# Side-chain recognition between a minibinder and a DUF1667 domain-containing protein

The target is a DUF1667 domain-containing protein.

Target sequence: MAERKERVTCIVCPVGCKIEVSVKDGEVLSVEGNACVRGVEYAKEECTSPKRVLTTLVSVRGGVLPVTSVKTTKPIPKELVSRAQWEISKVTLEAPVPIGKLVLGNLLGTGVDVVATRSVEARKAVGHR

Starting binder sequence: RRWVRRQRRRLRRIRERFGARAEVFVRRVEALLDYIDDNPDNEFDEDEVDEMVDYFIYVLERR

Here is the predicted structure of the unmutated complex.
């Protein structure tokens, strides 16, 4: 793979360094333009951890399956993924769950939604008296 | 099922390594694995689950 150069503005401190990062095959080769060590780490993370669709599980109450899969409707910033995972972790759905059911709207204020990607039918009640 | 046993070991190690940060996710995957054990004709894709667990670990390792 050819080497790529990426430019990032560091937000770790008020200086706002313009950092140039050379990346090849997902590996950082060099970092220039930083004023401090924390700028190096910031730039490496920005260039090697792209945005992505977050896929995870949520609990389903009363369903034939105890969980279902959900995903974000668009890629989200990598720095939000841990918080997104936590917010989604709080959700429990009630069966039945159709594919595409809105699980969370406007995740963390991003304008991105979380939707179910696998349907879960309601469990039949077990007869007793 | 060899895949299920492997995943249970992975989850135990994840729980040991990350503690409370991983607990909810680990419990959900364990519940899925219990379902898979009880329902051999299930339609869950093992590779999809592997990727989900791998990404979860990646997220935790960054913080």
């Amino acid at each position: 793979m050819a080497e790529r150069k990426e430019r990032v503005t560091c937000i770790v401190c008020p200086v706002g360094c313009k950092i140039e990062v050379s990346v090849k095959d997902g590996e950082v080769l060099s970092v220039e333009g930083n004023a401090c060590v924390r700028g190096v780490e910031y730039a490496k993370e920005e260039c090697t951890s792209p945005k992505r669709v977050l896929t995870t599980l949520v609990s389903v109450r009363g369903g034939v399956l105890p969980v279902t899969s959900v995903k974000t409707t668009k890629p989200i910033p990598k720095e939000l993924v841990s918080r997104a995972q936590w917010e989604i972790s709080k959700v429990t759905l009630e069966a039945p769950v159709p594919i595409g059911k809105l699980v969370l709207g406007n995740l963390l204020g991003t304008g991105v939604d979380v939707v179910a990607t696998r349907s879960v039918e309601a469990r039949k009640a077990v007869g007793h008296r | 099922r060899r895949w299920v046993r492997r995943q249970r070991r992975r989850l135990r190690r994840i729980r040991e390594r990350f503690g409370a940060r991983a607990e909810v996710f680990v419990r959900r995957v364990e519940a899925l694995l219990d379902y898979i054990d009880d329902n051999p004709d299930n339609e869950f894709d093992e590779d999809e689950v592997d990727e989900m667990v791998d990404y979860f670990i990646y997220v935790l390792e960054r913080r």

All structures and binding outcomes described here are computed predictions rather than measurements.

## Design 1: R62K

Binding to the target after R62K is predicted to be essentially unchanged. Binder Arg62, on helix 3, lies close to the like charge of target Lys78, whereas the lysine replacing it makes no lasting contact. Any repulsion relieved appears unimportant, and the starting design remains the current lead.

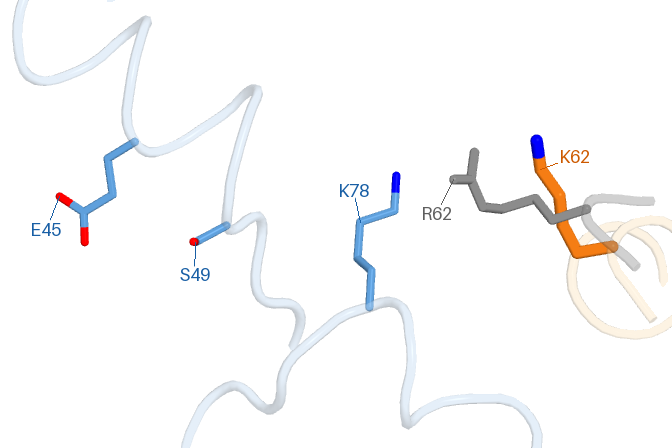
R62K near target Glu45, Ser49 and Lys78, with the old side chain in gray, the new one in orange and target residues in blue. The close-ups each come from a single predicted structure, whose polar contacts are dashed; only those that persist from model to model count as bonds in the text.

## Design 2: M52R/Y55R

Under M52R/Y55R, the predicted affinity moves downward. On helix 3, binder Met52 rests against target Thr55, Thr56 and Leu57, and binder Tyr55 against target Arg52, Leu54 and Val81. The variant cannot be placed reliably on the target. Two added positive charges plausibly suit this partly nonpolar, arginine-bearing surface poorly, though neither swap is tested alone. Both are dropped.

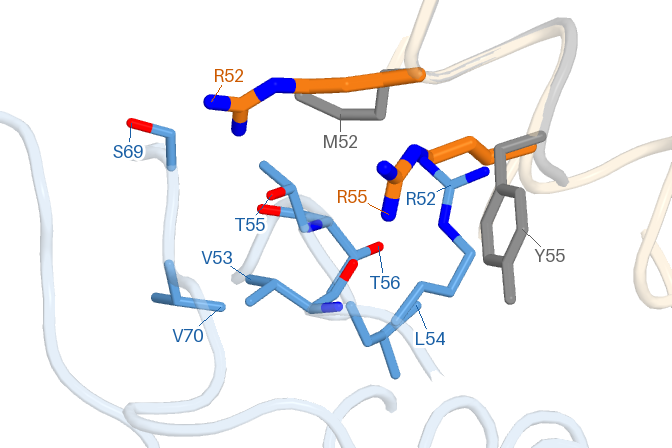
M52R/Y55R laid onto the earlier design's pose, with target residues including Arg52, Leu54, Thr55 and Thr56.

## Design 3: V29H

What V29H does to predicted binding, relative to the current lead, is improve it greatly. Binder Val29, on helix 2, only grazes target Leu57, while histidine settles against it. Binder Arg28 also gains a hydrogen bond to the backbone of target Ile88. The longer side chain probably fills space that valine leaves open, and this design becomes the current lead.

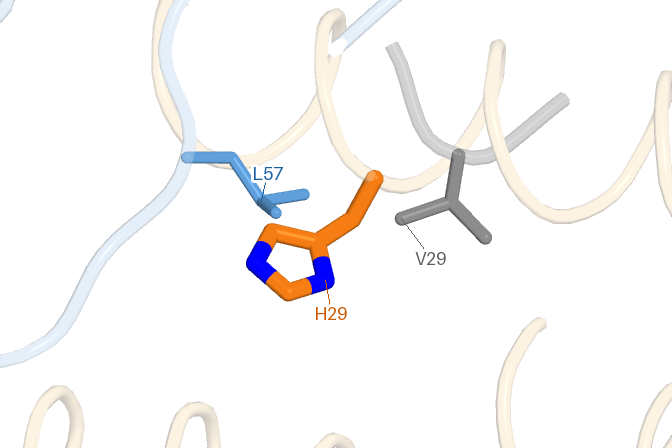
V29H beside target Leu57.

## Design 4: R28I/F44I

Introduced into the binder, R28I/F44I gives a predicted affinity that is severely compromised. Binder Arg28, on helix 2, hydrogen-bonds to target Ser59 and to the backbone of Leu57, Ile88, Ser89 and Val91. Isoleucine keeps the packing here but forms none of these bonds.

In the binder's loop, Phe44 lies against target Leu65 and Arg118, whereas Ile44 only brushes Leu65. Binder Ala31 and Met52 also lose contact with target Pro66 and Thr55, respectively. The cost cannot be divided between the swaps, and neither is kept.

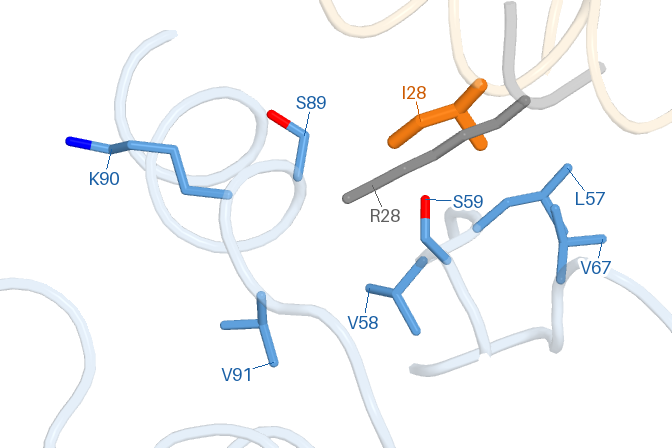
R28I among target residues including Leu57, Ser59, Val67, Ser89 and Val91.

## Design 5: Y55N/Y58P

Binding to the target after Y55N/Y58P is predicted to be sharply reduced. Binder Asn55 touches and hydrogen-bonds to target Arg52 but gives up the tyrosine's contacts with Leu54 and Val81. Proline removes the packing and hydrogen bond between binder Tyr58 and target Lys78. Lacking a backbone amide hydrogen, it may also distort helix 3, although the pair does not isolate that effect. The current lead stands.

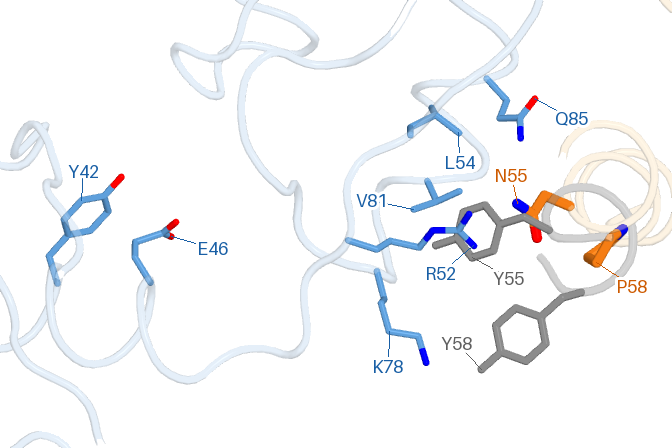
Y55N/Y58P with target residues including Arg52, Leu54, Lys78 and Val81.

## Design 6: R62N

Under R62N, the modelled affinity falls. Asparagine removes the positive charge near target Lys78 and makes only glancing contact with that residue, so the contacts do not explain the loss. Since lysine is tolerated here, the position may prefer a long, positive side chain that favors a helix more than asparagine does. Binder Arg62 stays.

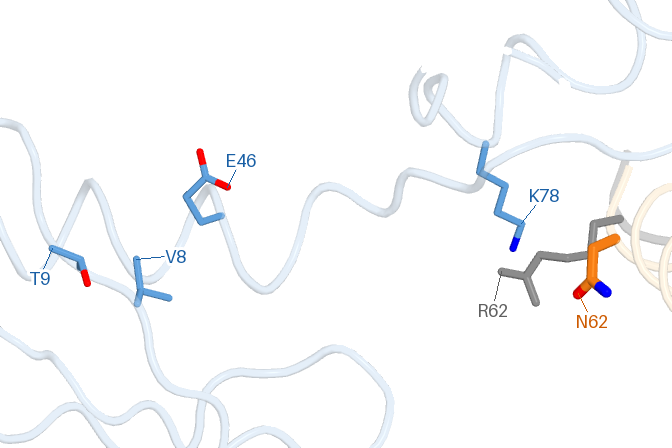
R62N near target Val8, Thr9, Glu46 and Lys78.

## Design 7: Y58L

What Y58L does to predicted binding is essentially nothing. Binder Tyr58 leans on target Lys78 and hydrogen-bonds to it, while leucine finds no consistent partner. Either those contacts are dispensable or leucine compensates, perhaps through its strong preference for helices. The swap is not carried forward.

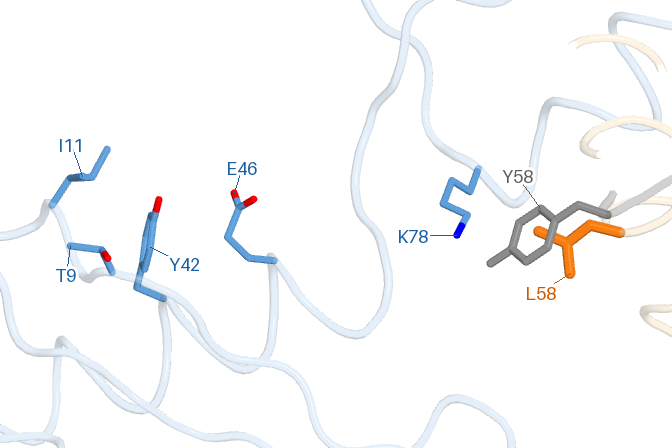
Y58L with target residues including Tyr42, Glu46 and Lys78.

## Design 8: Y58M

Introduced at the same position, Y58M gives a lower computed affinity. Methionine loses the same interactions with target Lys78 as leucine does, so contacts alone cannot separate the two results. Its greater flexibility may make it a poorer substitute. The binder keeps Tyr58.

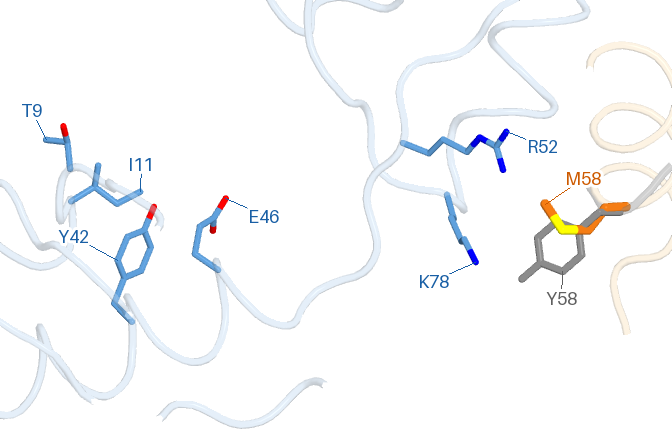
Y58M with target residues including Tyr42, Arg52 and Lys78.

## Design 9: L32V

Binding to the target after L32V is expected to be much weaker. Binder Leu32, on helix 2, makes a nonpolar contact with target Val67, and the valine variant has no dependable bound arrangement. Valine is shorter and branches next to the backbone, so it may both fall short of the target and sit less comfortably in the helix. The swap is set aside.

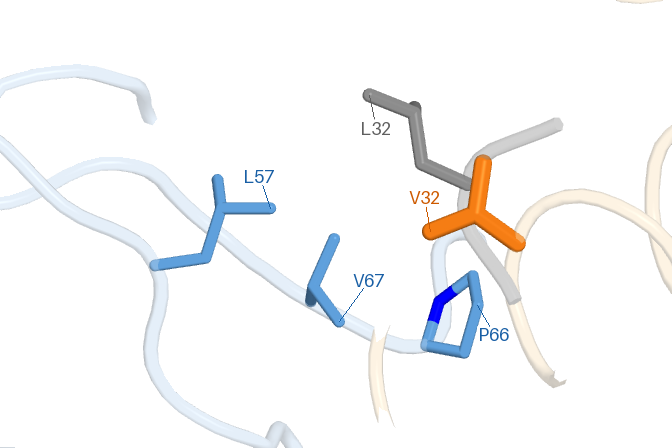
L32V near target Leu57, Pro66 and Val67.

## Design 10: N42E/Y55N

Under N42E/Y55N, the predicted affinity moves upward. In the binder's loop, Asn42 has no regular partner, but Glu42 forms a salt bridge with target Arg118. Binder Asn55 trades the tyrosine's packing against target Arg52, Leu54 and Val81 for a hydrogen bond to Gln85.

The binder also shifts, bringing its Glu48, Phe56 and Val59 against target Thr55, Trp86 and Gln85, respectively. Binder Val24 leaves target Ser89, and binder Arg28 loses its bonds to the backbone of target Ile88 and Val91. The salt bridge is a plausible contributor, but the gain belongs to the pair, and both swaps enter the current lead.

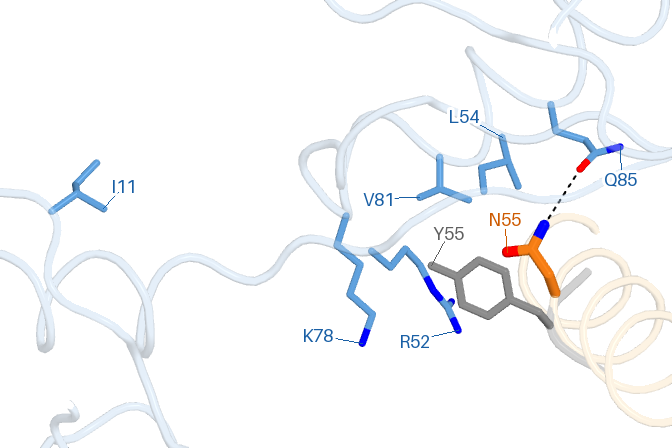
Y55N with target residues including Arg52, Leu54, Val81 and Gln85.

## Design 11: F25S/H29L

What F25S/H29L does to modelled binding is reduce it greatly. The direct contacts of these helix 2 positions change little: binder residue 25 still skims target Gln85, and binder residue 29 still meets target Leu57.

Elsewhere, binder Phe56 and Val59 lose target Trp86, and binder Arg28 loses target Val58. New hydrogen bonds from binder Glu43 and Glu48 to target Arg118 and Thr117 apparently fail to offset the lost packing. Either swap could be responsible, and both are discarded.

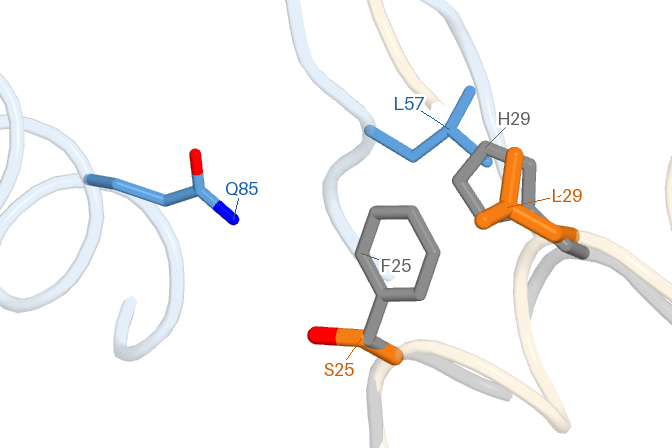
F25S/H29L with target Leu57 and Gln85.

## Design 12: H29F/Y58F

Introduced together, H29F/Y58F gives a predicted affinity that is compromised. Binder Phe29 contacts target Leu57 as histidine does. Binder Phe58 keeps target Val81 but exchanges Lys78 for Arg52. Although binder Met52 gains target Ser69, binder Glu48, Asn55 and Phe56 lose their respective links to target Thr55, Gln85 and Trp86. These indirect losses may account for the decline, and the current lead is retained.

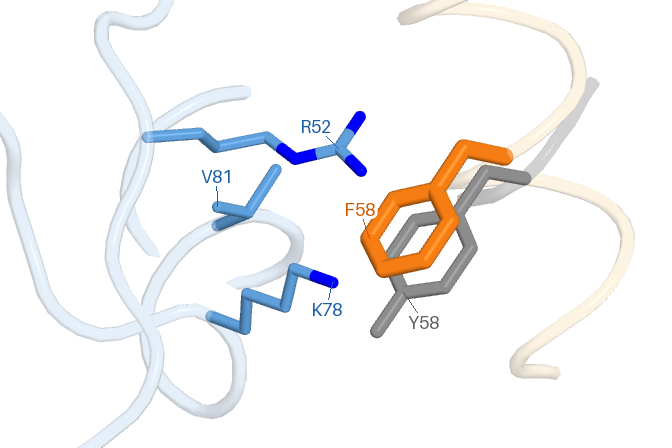
Y58F with target Arg52, Lys78 and Val81.

## Design 13: V59T

Binding to the target after V59T is predicted to be reduced. Binder Val59, on helix 3, sits against Ser82, Gln85 and Trp86 of a target helix, whereas threonine meets Val81 and Ser82. Binder Asn55 gains a hydrogen bond to target Arg52, but binder Phe56 and Leu60 both part from target Trp86. In this setting, the polar swap seems to cost nonpolar cover over the tryptophan, and the current lead is unchanged.

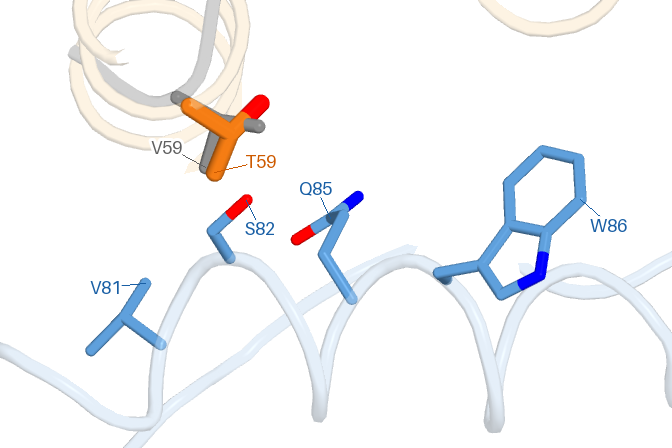
V59T with target Val81, Ser82, Gln85 and Trp86.

## Design 14: F56V

Under F56V, the computed affinity rises. Binder Phe56, on helix 3, presses against target Gln85 and Trp86, while valine scarcely reaches Gln85. Binder Phe25, from helix 2, now packs against both target residues. Removing one ring probably lets another occupy this surface more favorably. The swap joins the current lead.

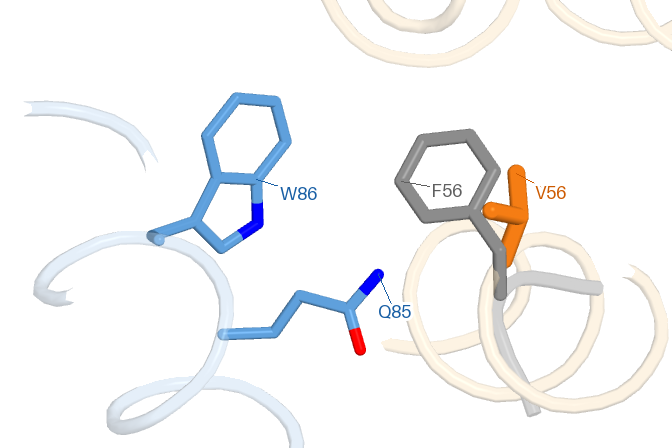
F56V beside target Gln85 and Trp86.

## Design 15: R28L

Relative to the current lead, R28L does essentially nothing to predicted binding. Leucine gives up the arginine's hydrogen bonds but fits against target Leu57, Val58, Ser59 and Val67, and binder Tyr35 gains contact with target Pro66. Nonpolar packing can apparently stand in for the polar network, which cautions against blaming the R28I/F44I result on lost hydrogen bonds alone. Binder Arg28 is retained.

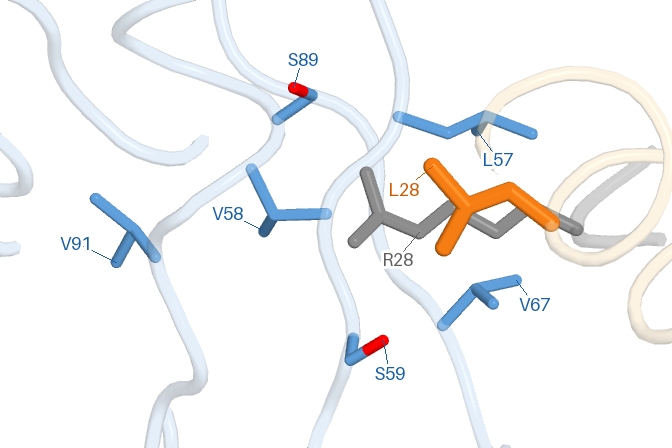
R28L among target residues including Leu57, Val58, Ser59 and Val67.

## Design 16: V59T

Introduced into a binder that now carries Val56, V59T gives a predicted affinity that is improved. Threonine preserves the valine's packing against target Ser82, Gln85 and Trp86. It adds a hydrogen bond to Gln85 and another from its own backbone to Ser82. Binder Asn55 gains target Leu54 and a bond to the backbone of Thr55, and binder Met52 reaches target Ser69, while binder Glu48 leaves target Thr55.

Only F56V distinguishes this design from design 13. The smaller neighbor plausibly lets threonine make its hydrogen bonds without sacrificing packing. This design becomes the current lead.

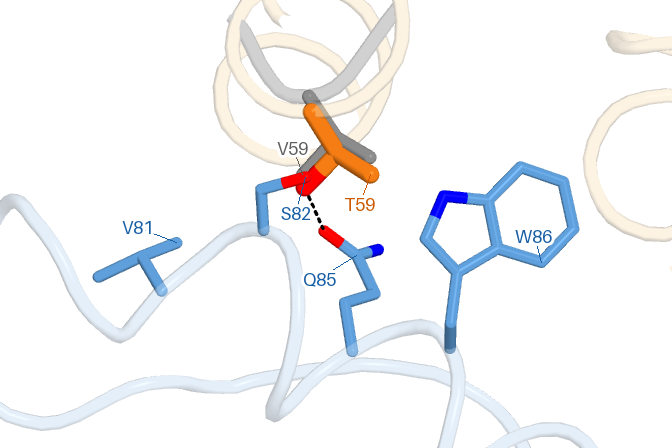
V59T with target Val81, Ser82, Gln85 and Trp86.

## Design 17: F44Y

Binding to the target after F44Y is predicted to stay about the same. Either ring in the binder's loop lies against target Arg118, and the added hydroxyl finds no hydrogen bond to the target. Binder Leu32 loses contact with target Leu65 at no evident cost. The swap is not adopted.

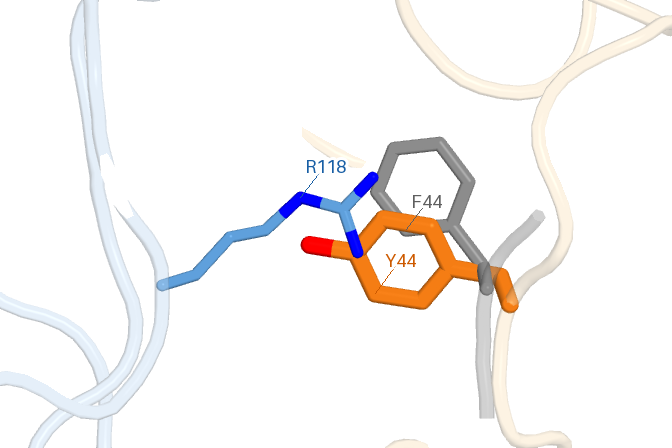
F44Y beside target Arg118.

## Design 18: A31L

Under A31L, the modelled affinity hardly moves. Binder Ala31, on helix 2, lightly touches target Leu65 and Pro66, and leucine makes fuller contact with Pro66. Extra bulk against this target loop seems to add little, so alanine stays.

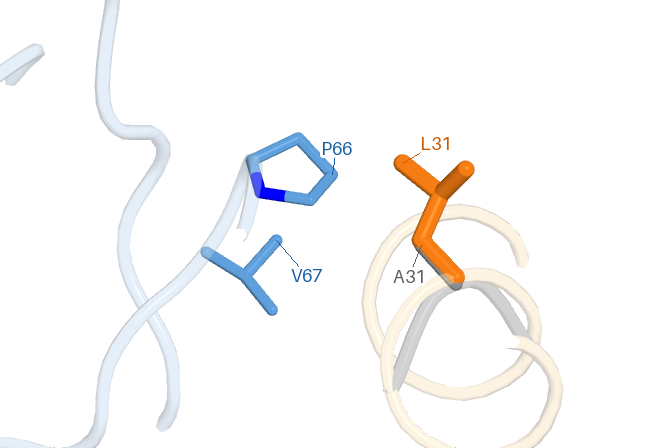
A31L near target Pro66 and Val67.

## What the target wants from a binder

The best design of the series is design 16, which carries V29H/N42E/Y55N/F56V/V59T and is predicted to bind far better than the start.

Final binder sequence: RRWVRRQRRRLRRIRERFGARAEVFVRRHEALLDYIDDNPDEEFDEDEVDEMVDNVIYTLERR

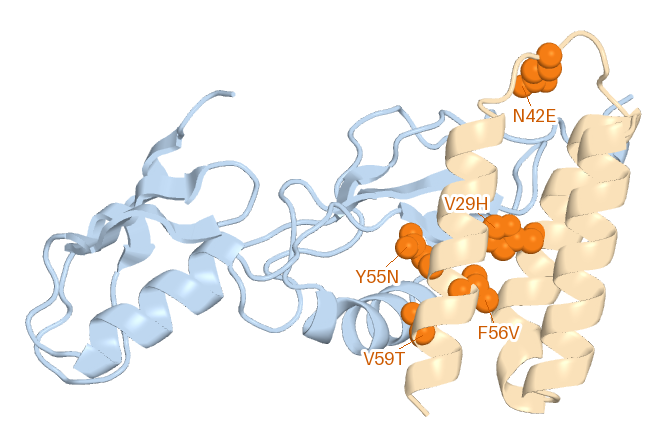
The final complex, with the target in pale blue, the binder in pale orange and side chains that differ from the start as orange spheres.

On binder helix 2, the predictions favor side chains long enough to cover the nonpolar surface around target Leu57, Leu65 and Val67. These are histidine at 29, leucine at 32, and arginine or leucine at 28, with Tyr35 alongside. In the binder's loop, the favored arrangement surrounds target Arg118 with a glutamate at 42 and an aromatic ring at 44, although the glutamate is tested only together with Y55N.

On helix 3, binder Met52 and Asn55 cover the target stretch from Arg52 to Leu57, and binder Tyr58 meets target Lys78 and Val81. Around target Gln85 and Trp86, the predictions favor a combination: the binder's Phe25 ring and Leu60 for packing, the smaller valine at 56, and a hydrogen-bonding threonine at 59.

The predictions disfavor binder valine at 29 or 32, methionine at 58, asparagine at 62, and threonine at 59 while Phe56 remains. They also disfavor M52R/Y55R, R28I/F44I, Y55N/Y58P, F25S/H29L and H29F/Y58F, each judged only as a pair.